A nanobody against 2'-5' RNA ligase, edit by edit

The starting design is a nanobody that sits against 2'-5' RNA ligase with CDR1 and CDR2 on a helical surface and CDR3 running along a strand. Nothing here is measured in a lab: the structures are computed, and so is every outcome.

The target sequence: MNTNYEVSEALFDYLLVVNPDVVVSKDVNRIRQFIATSLKDAAAITAPVYIPLFRSEFPQRFEDDFIDMVEAIAKRQSGFAIYTSRLEALKHADGRQSICVNVANPKPLMELHKSIMQCFDLKPQHFKPYMTVARGLDDAAIAKVLPALTQRLFVRSFNCHCLTLMRRPVTGGKYERVRDIVFGDIEHMTGSLFNYAA

The starting binder: QVQLVESGGGVVQPGRSLRLSCAASGFTALLDILGWYRQAPGKQRELVASINSLSGRKNYADSVKGRFTISRDNSKNTMYLQMNSLKPEDTAVYYCAKFDPQYSGPLDVYWGQGTQVTVSS

Predicted starting complex, target first:
């Protein structure tokens, strides 16, 4: 008698991310402009710059419940540095590819993703953190732009001290920011800097 | 493996009260969201109330605010819906539900078998 029955309410696409700093964002956008010019395709570069951690689709009525659960995880999380290394292609299940910036030290993000999955009683999955530079590329587009991009490193760093929840209709479109969820160690980090300076 | 069993439905006159129970088992999540849905004849199933096991946050449909109260006894893993000031428009089959968010897709909802609530004058 139990069935998976669709919820009668409209679903929203919720995306939990880490945002890079302004410097990294500008550098990614510079590479996007190169790709867009090379391919004459602006649509491939419209996504914001972030590292996805978790995506799920549910009614907006449960948005605050989702935030409560993520805040419980974040409260126990200390800030950490994220390092990047190089650009690479990532092939998706639909056969399309993305050009992405790798995370050189993925373990803190992998553990955070695992914590989120466990809190929602989801089976662990292979998870690879990355920042998307361009998506929806076919093999010809990749062959045209990737060789020039893999000849150079993308070595950057930035601090991660919060997660950002974003939302859009499941029909697509631009994500809007819903909430920044600050890690529980931010006050200790600030206090340590203050105490150290004193 | 998730099992949700409702009880407490019945036939009552407008203005009266009923208390529904949902016995839940077969899951080990640290965080879960349980809720009550209802479906009137010819209508889509709709959320009535939900409760978050971690925060205790409760949500209610506008049509039941102030009249219905959701609660949960975690030691018995049982959820309740206290329904006061019942109206004929509350007539429906009431389902216990468990929200099950999915990675990169739409949530799943596990359903009980339902319990009939009828409010008639």
């Amino acid at each position: 008698m139990n069935t998976n029955y669709e919820v009668s309410e409209a679903l929203f696409d919720y995306l939990l991310v880490v945002n890079p700093d302004v410097v990294v964002s500008k550098d990614v956008n510079r590479i996007r402009q190169f790709i867009a010019t090379s391919l004459k395709d602006a649509a491939a570069i419209t996504a914001p710059v972030y590292i996805p951690l978790f995506r799920s689709e549910f009614p907006q009525r449960f948005e605050d419940d989702f935030i409560d659960m993520v805040e419980a995880i974040a409260k126990r999380q200390s800030g950490f540095a994220i390092y990047t290394s190089r650009l690479e292609a990532l092939k998706h299940a639909d056969g399309r590819q993305s050009i992405c910036v790798n995370v050189a030290n993925p373990k803190p993000l992998m553990e955070l993703h695992k914590s989120i999955m466990q809190c929602f009683d989801l089976k662990p999955q292979h998870f690879k953190p990355y920042m998307t530079v361009a998506r929806g590329l076919d093999d010809a587009a990749i062959a045209k732009v990737l060789p020039a991009l893999t000849q150079r490193l993308f070595v950057r760093s930035f601090n991660c001290h919060c997660l950002t929840l974003m939302r859009r209709p499941v029909t697509g479109g631009k994500y809007e920011r819903v909430r920044d969820i600050v890690f529980g160690d931010i006050e200790h980090m600030t206090g340590s800097l203050f105490n150290y300076a004193a | 493996q998730v099992q949700l069993v409702e009880s407490g439905g019945g036939v009552v006159q407008p203005g009266r009260s009923l208390r529904l129970s949902c016995a839940a088992s077969g899951f080990t999540a640290l965080l879960d969201i349980l809720g009550w849905y209802r479906q009137a004849p010819g209508k889509q199933r709709e959320l009535v109330a939900s409760i978050n096991s971690l925060s205790g946050r409760k949500n209610y449909a506008d049509s039941v605010k102030g009249r219905f109260t959701i609660s949960r006894d975690n030691s018995k893993n049982t959820m309740y819906l206290q329904m006061n000031s019942l109206k004929p428009e509350d007539t429906a089959v009431y389902y216990c539900a468990k929200f099950d968010p999915q990675y990169s897709g739409p949530l799943d909802v596990y359903w009980g078998q339902g319990t009939q609530v009828t409010v008639s004058s």

Numbering is sequential along each chain and follows no antibody scheme. In CDR2, the binder's N52 and N59 hydrogen bond to target D65, while S55 and R57 engage target D68. Beside this acidic patch, the binder's L31, I33 and F99 cover a hydrophobic surface made of target F62, M69 and C119. The CDR3 backbone pairs with target R55 and E57, and binder Y103 lies among target F54, H113, M117 and Q125. Each trial is compared with the reference, the best design so far, which at first is this one.

Trial 1 swaps in P106->L, and the binder is predicted to bind much like the reference. Leucine keeps the proline's contact with target E57 and also reaches target L11. Elsewhere, binder L54 gains target A72, but CDR3 gives up a hydrogen bond to target R55 and its contact with target P59. The exchange brings no net benefit, and the proline stays.

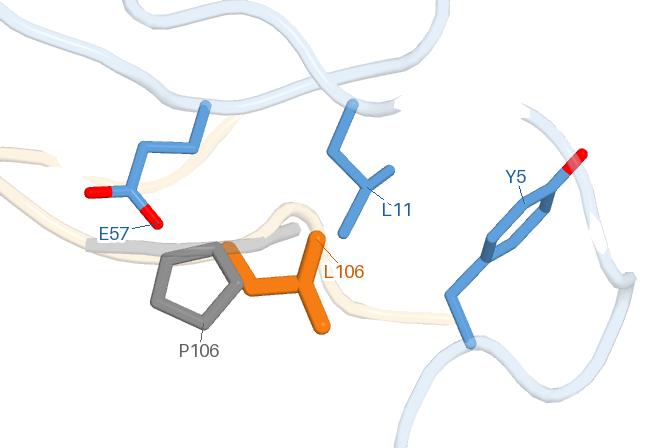
P106->L near target Y5, L11 and E57, with the old side chain in gray, the new one in orange and target residues in blue. The close-ups each come from a single predicted structure, whose polar contacts are dashed; the text counts only contacts that most of the models share.

For R57->T with Q102->A, trial 2, the predicted change in binding is a large decrease. In the reference, binder R57 rests against target D64 and D65 and forms a salt bridge with D68, while binder Q102 bonds to target S56 through its backbone. The variant cannot be placed reliably, so its contacts are unknown. Alanine could make the same backbone bond, which makes the missing arginine the likelier cause, though this pair cannot prove it.

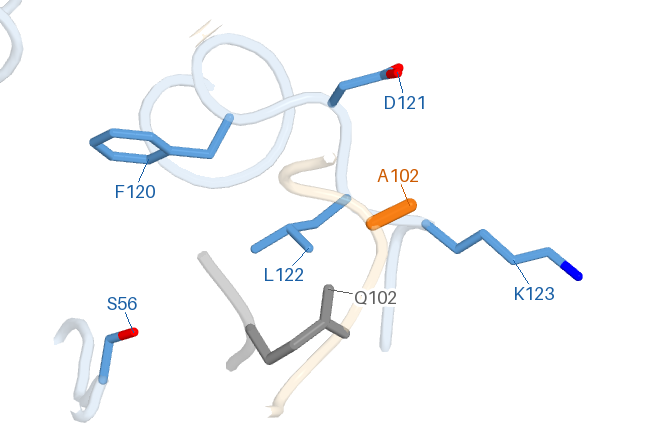
Q102->A, laid onto the earlier design's pose, with target S56, F120, D121, L122 and K123.

In trial 3, the expected consequence of N52->R is greatly weakened binding. The asparagine hydrogen bonds to target D65, and with arginine there is no trustworthy pose to inspect. A positive charge might seem to suit this acidic patch, but the long side chain probably cannot fit where a short amide does.

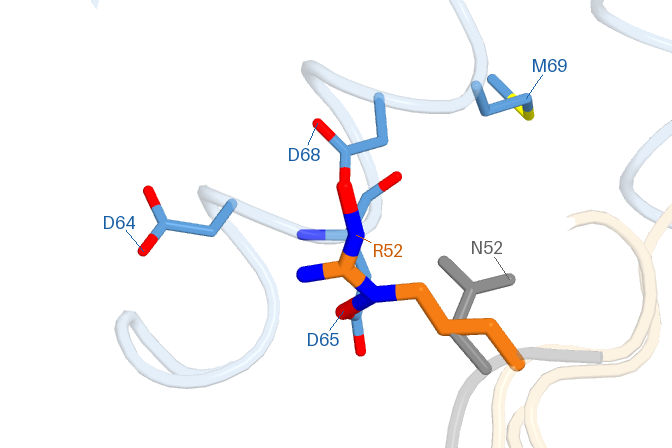
N52->R with target D64, D65, D68 and M69.

The modelled outcome of Y103->H, trial 4, is essentially no change in engagement of the target. Histidine keeps the tyrosine's contacts with target F54, H113 and M117 but loses Q125. It adds a hydrogen bond to the backbone of target R55, while binder S104 loses one to that residue. The smaller ring seems an adequate substitute, but it is not carried forward.

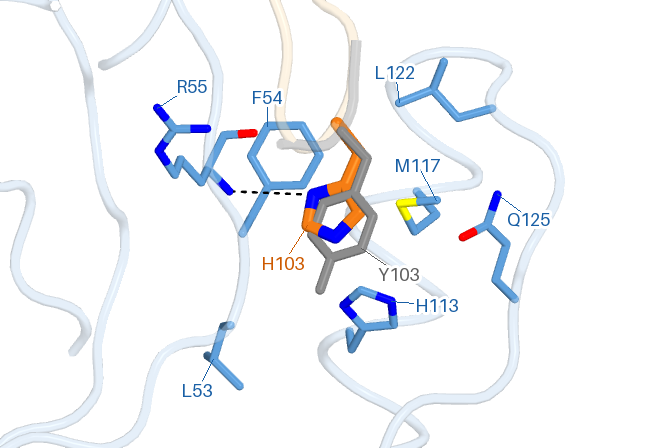
Y103->H among target F54, R55, H113, M117 and Q125.

With Y103->M in trial 5, the design is predicted to be a far poorer binder than the reference. Methionine still meets target F54, H113 and M117, and it loses Q125 just as histidine does. Binder L54 gains target A72 and binder L107 leaves target P59, shifts that are harmless in trial 1. The contacts therefore do not explain the drop; my inference is that this site prefers a flat aromatic ring to a flexible chain.

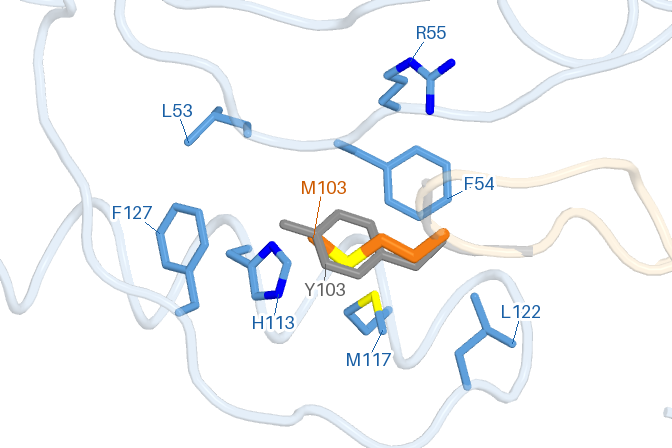
Y103->M among target F54, H113, M117, L122 and F127.

Swap in S104->N and D108->K for trial 6, and the design ends up a stronger predicted binder. N104 makes the same backbone bonds to target R55 as the serine, and position 108 has no stable target contact before or after. Elsewhere, binder R45 gains a salt bridge to target E6, and binder L107 loses target P59. Reversing the charge at 108 may suit an acidic target surface, but neither edit can be credited alone. Both are carried forward in the new reference.

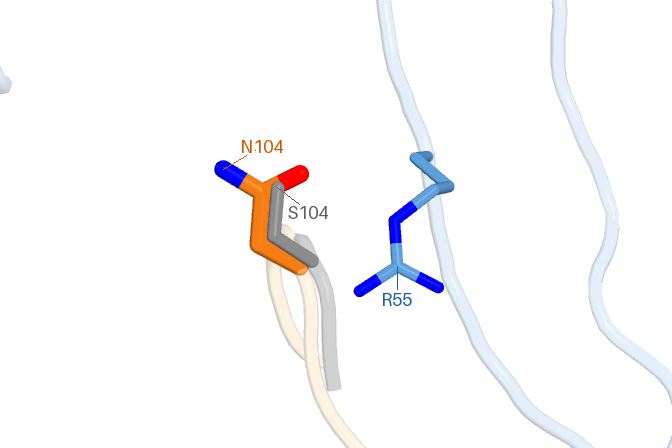
S104->N beside target R55.

For F27->Y with N104->D, trial 7, the computed change in binding is negligible. Either ring at 27 only grazes target D121. D104 keeps the backbone bonds and adds a salt bridge to target R55, while binder R45 loses target E6 and binder L54 loses target M69. Despite the new charge pair, the reference stands.

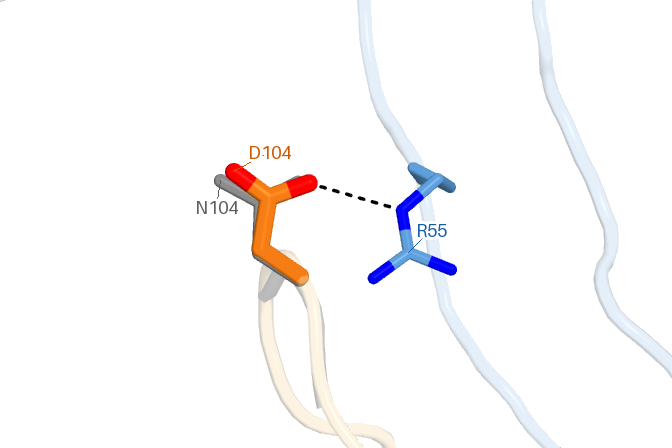
N104->D beside target R55.

The predicted consequence of L31->Y with F99->D in trial 8 is much weaker binding. Binder L31 normally nestles against target M69, C119 and F120, and binder F99 against target F62; the variant has no dependable placement. Tyrosine may crowd the first site, and aspartate would put a charge against a hydrophobic ring at the second. Either could be responsible.

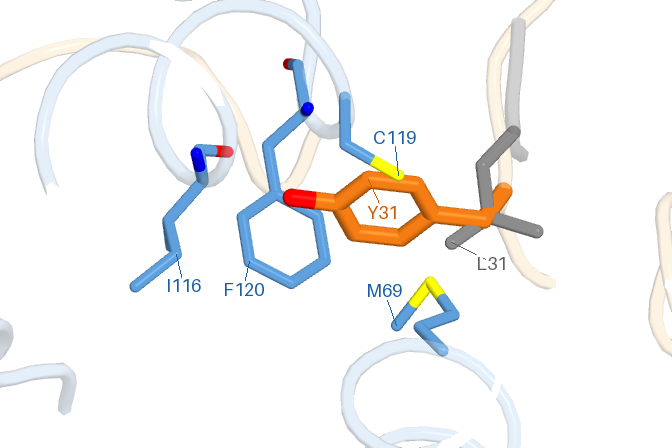
L31->Y, laid onto the earlier design's pose, with target M69, I116, C119 and F120.

In trial 9, the outcome of L30->F with R57->H is a loss in modelled engagement. Position 30 just brushes target C119 either way. H57 holds no lasting contact, giving up target D64 and the salt bridge to D68. Binder S55 also stops nestling against D68, and the bridge from binder R45 to target E6 goes. Histidine, shorter and mostly uncharged, is probably a poor match for these aspartates.

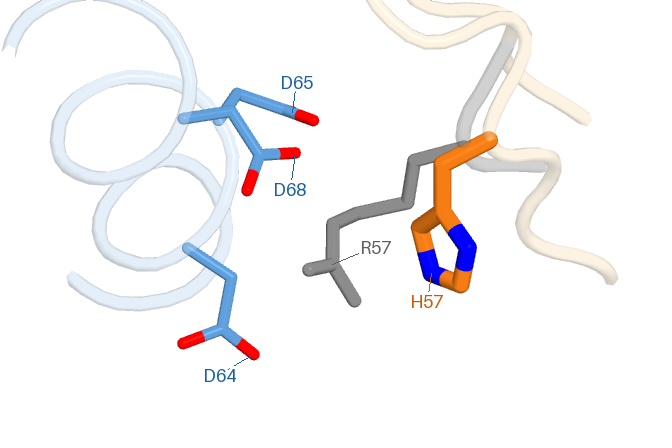
R57->H facing target D64, D65 and D68.

With N104->Q in trial 10, the binder is expected to be on par with the reference. The backbone bonds to target R55 persist, as they do with serine, asparagine and aspartate, so the main chain seems to do the work here. Binder R45 loses its bridge to target E6 without evident cost, which suggests that bridge matters little. N104 stays.

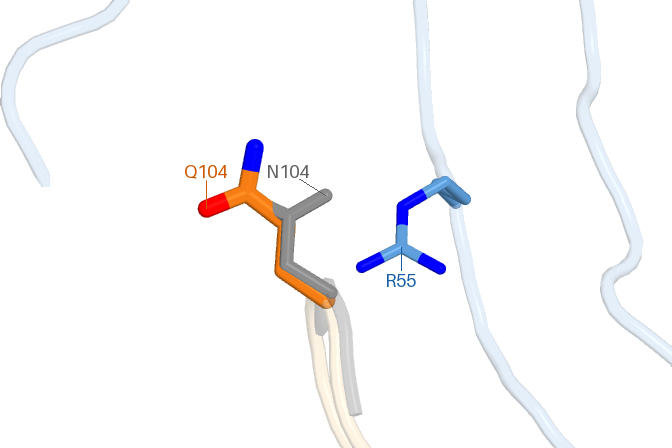
N104->Q beside target R55.

Swap in R57->T alone, trial 11, and the design ends up a far weaker predicted binder. Threonine hydrogen bonds to target D68, but the salt bridge and the contact with target D64 are gone. Binder T28 gains a bond to target D121, while binder R45 and V109 let go of target E6 and Y5. This edit is enough by itself for a drop like that in trial 2, and a neutral hydrogen bond apparently cannot replace arginine's charge and reach.

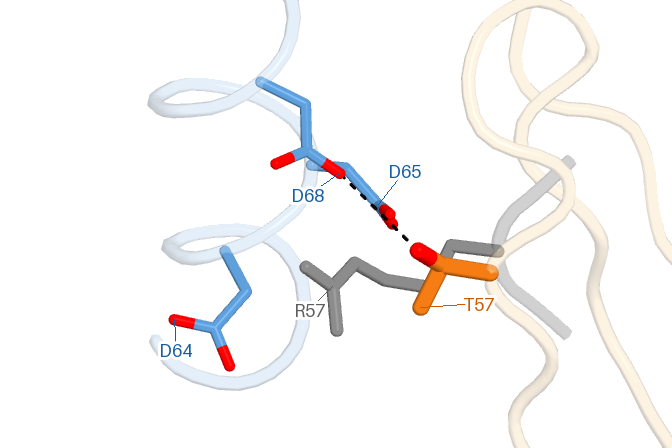
R57->T facing target D64, D65 and D68.

For L30->I with R57->Q, trial 12, the predicted change in binding is a decrease. I30 settles against target C119 and makes a main-chain hydrogen bond with it, a closer contact than leucine has. Glutamine, however, only skims target D64, D65 and D68. The lost salt bridge to D68 plausibly outweighs anything gained at 30.

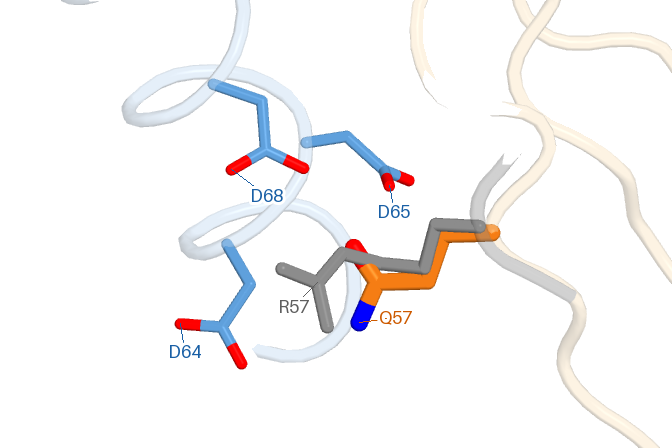
R57->Q facing target D64, D65 and D68.

In trial 13, the computed consequence of L31->S with R57->K is weakened binding. Serine keeps target M69 but no longer reaches C119 or F120. Lysine preserves the charge, yet pairs with target D64 instead of D68. Binder Y37 and V109 also lose target V7 and Y5. Both the thinner hydrophobic contact and the shifted bridge could hurt, so lysine cannot be judged separately.

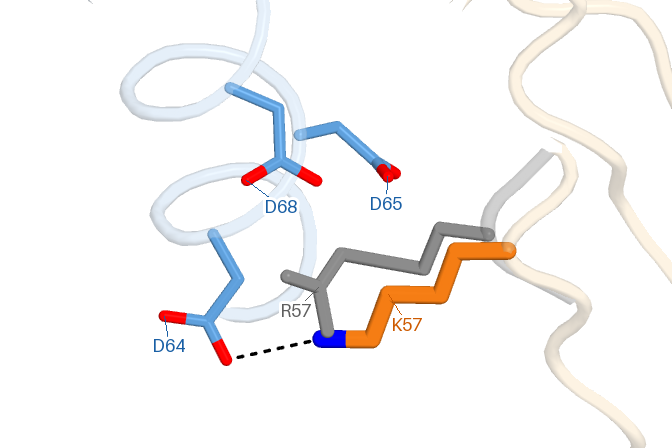
R57->K facing target D64, D65 and D68.

The outcome of I33->H with Y110->W, trial 14, is a loss in predicted engagement. Histidine keeps the isoleucine's contacts with target F62 and D65 and adds a hydrogen bond to D65, while position 110 hardly reaches target N2 with either ring. Binder T28 gains a bond to target D121, but binder S55 loses its hold on target D68 and binder Y103 loses target Q125. A polar ring at 33 may unsettle the neighbouring CDR2 contacts, although the tryptophan could also contribute.

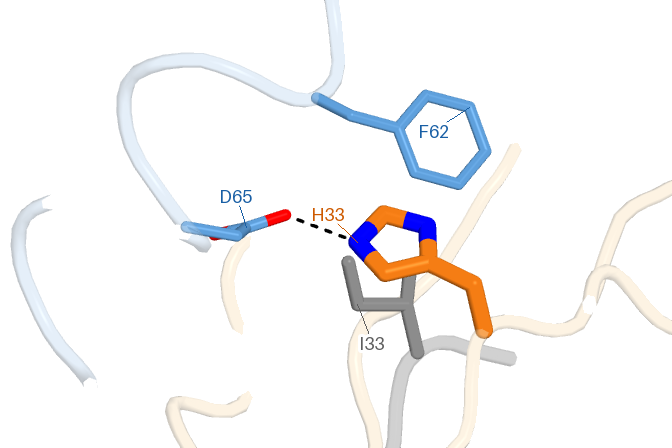
I33->H beside target F62 and D65.

With Q102->R in trial 15, the binder is predicted to match the reference. The backbone bond to target S56 survives, and the new side chain adds no contact. Around the target's N-terminus, binder R45 trades E6 for Y5, binder V109 leaves Y5, and binder W111 picks up T3. These shifts seem to even out, and the glutamine is retained.

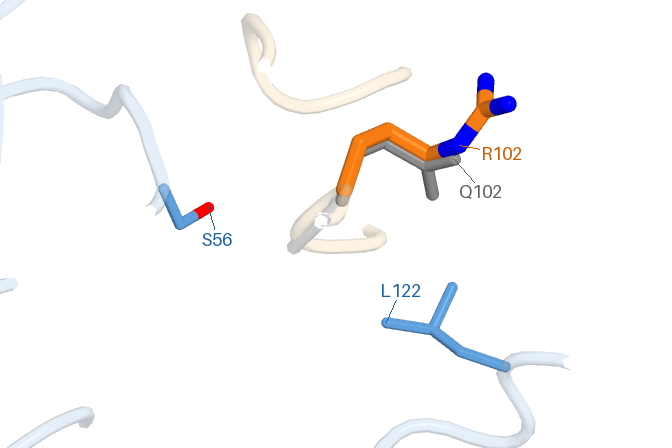
Q102->R near target S56 and L122.

Swap in L54->D and R57->H for trial 16, and the design is expected to bind far more weakly. Position 54 loses its contact with target M69, and H57 merely grazes target D65, with no bridge to D68. Contacts with target Y5, E6 and V7 also disappear. The drop is larger than in trial 9, which shares the histidine, so adding a negative charge near the acidic helix probably compounds the damage.

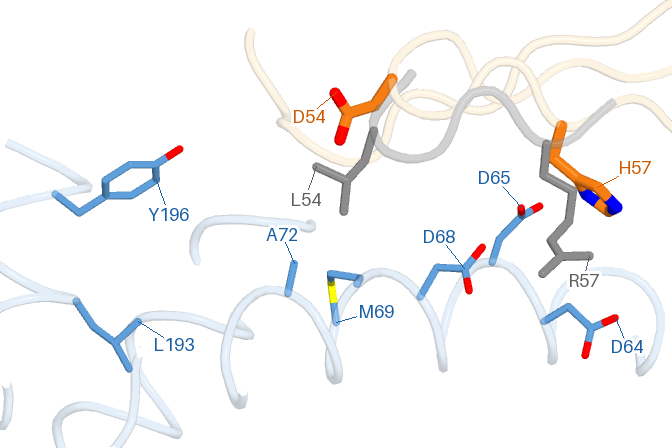
R57->H and L54->D with target D64, D65, D68, M69 and A72.

For N59->D, trial 17, the modelled change in binding is a decrease. The reference asparagine makes only light contact with target D65, but aspartate puts a like charge close to it. Binder R45 and L54 also lose target E6 and M69. Since the side chain hardly changes shape, repulsion is the natural reading.

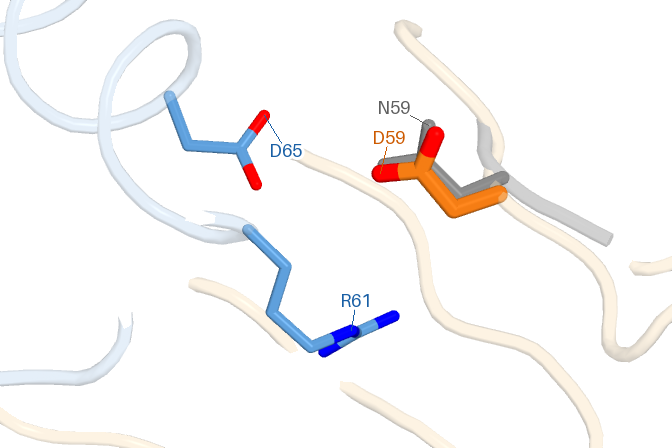
N59->D near target R61 and D65.

In trial 18, the predicted consequence of F99->L is strengthened binding. Leucine lies against target F62 as phenylalanine does, and the only other change is the loss of the bridge from binder R45 to target E6. The contacts do not account for the gain, though the smaller side chain may fit more comfortably. The edit is kept.

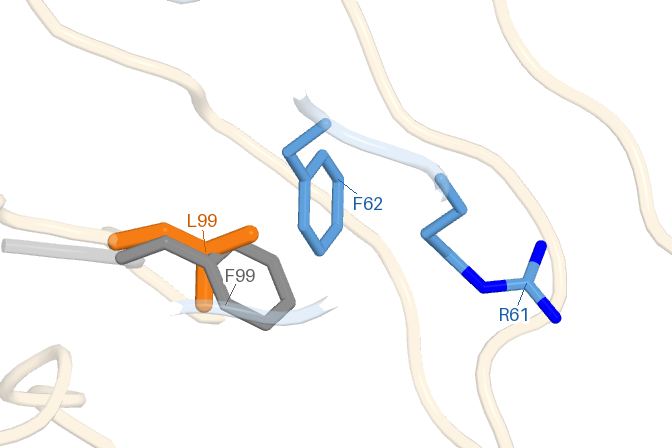
F99->L beside target R61 and F62.

The best design overall carries S104->N, D108->K and F99->L. Its interface is modelled with confidence, and it is predicted to bind far better than the start.

Its sequence: QVQLVESGGGVVQPGRSLRLSCAASGFTALLDILGWYRQAPGKQRELVASINSLSGRKNYADSVKGRFTISRDNSKNTMYLQMNSLKPEDTAVYYCAKLDPQYNGPLKVYWGQGTQVTVSS

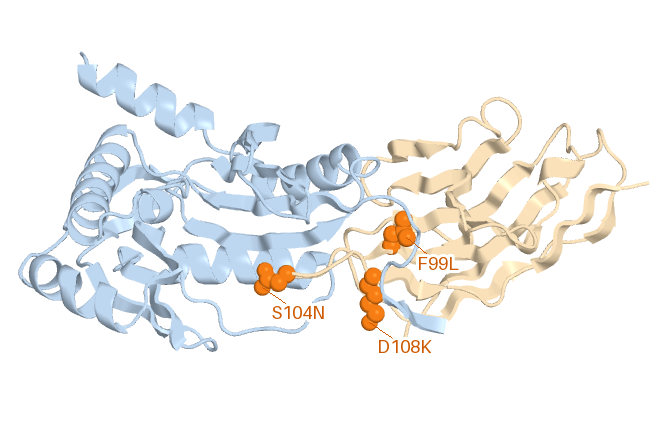
The final complex, with the target in pale blue, the binder in pale orange and the side chains that differ from the start as orange spheres.

The predictions favor a binder that meets the target's acidic D64, D65 and D68 with arginine at 57, supported by short, neutral hydrogen bonders at 52, 55 and 59. Every variant lacking that arginine fares worse, though only threonine is tested alone. Aspartate at 59, and probably at 54, is best avoided, as is arginine at 52, so positive charge has to be well placed.

Over the target's F62, M69 and C119, the favored binder side chains are medium-sized and aliphatic: L31, I33 and L99. The evidence is cleanest at 99, since the polar replacements at 31 and 33 come paired with other edits. Along the target strand from R55 to E57, the predictions favor intact backbone pairing, with some freedom of side chain at binder positions 102, 104 and 106, and N104 with K108 is favored as a pair. Binder position 103 is more selective, calling for an aromatic ring, tyrosine or histidine, rather than methionine against target F54, H113 and M117.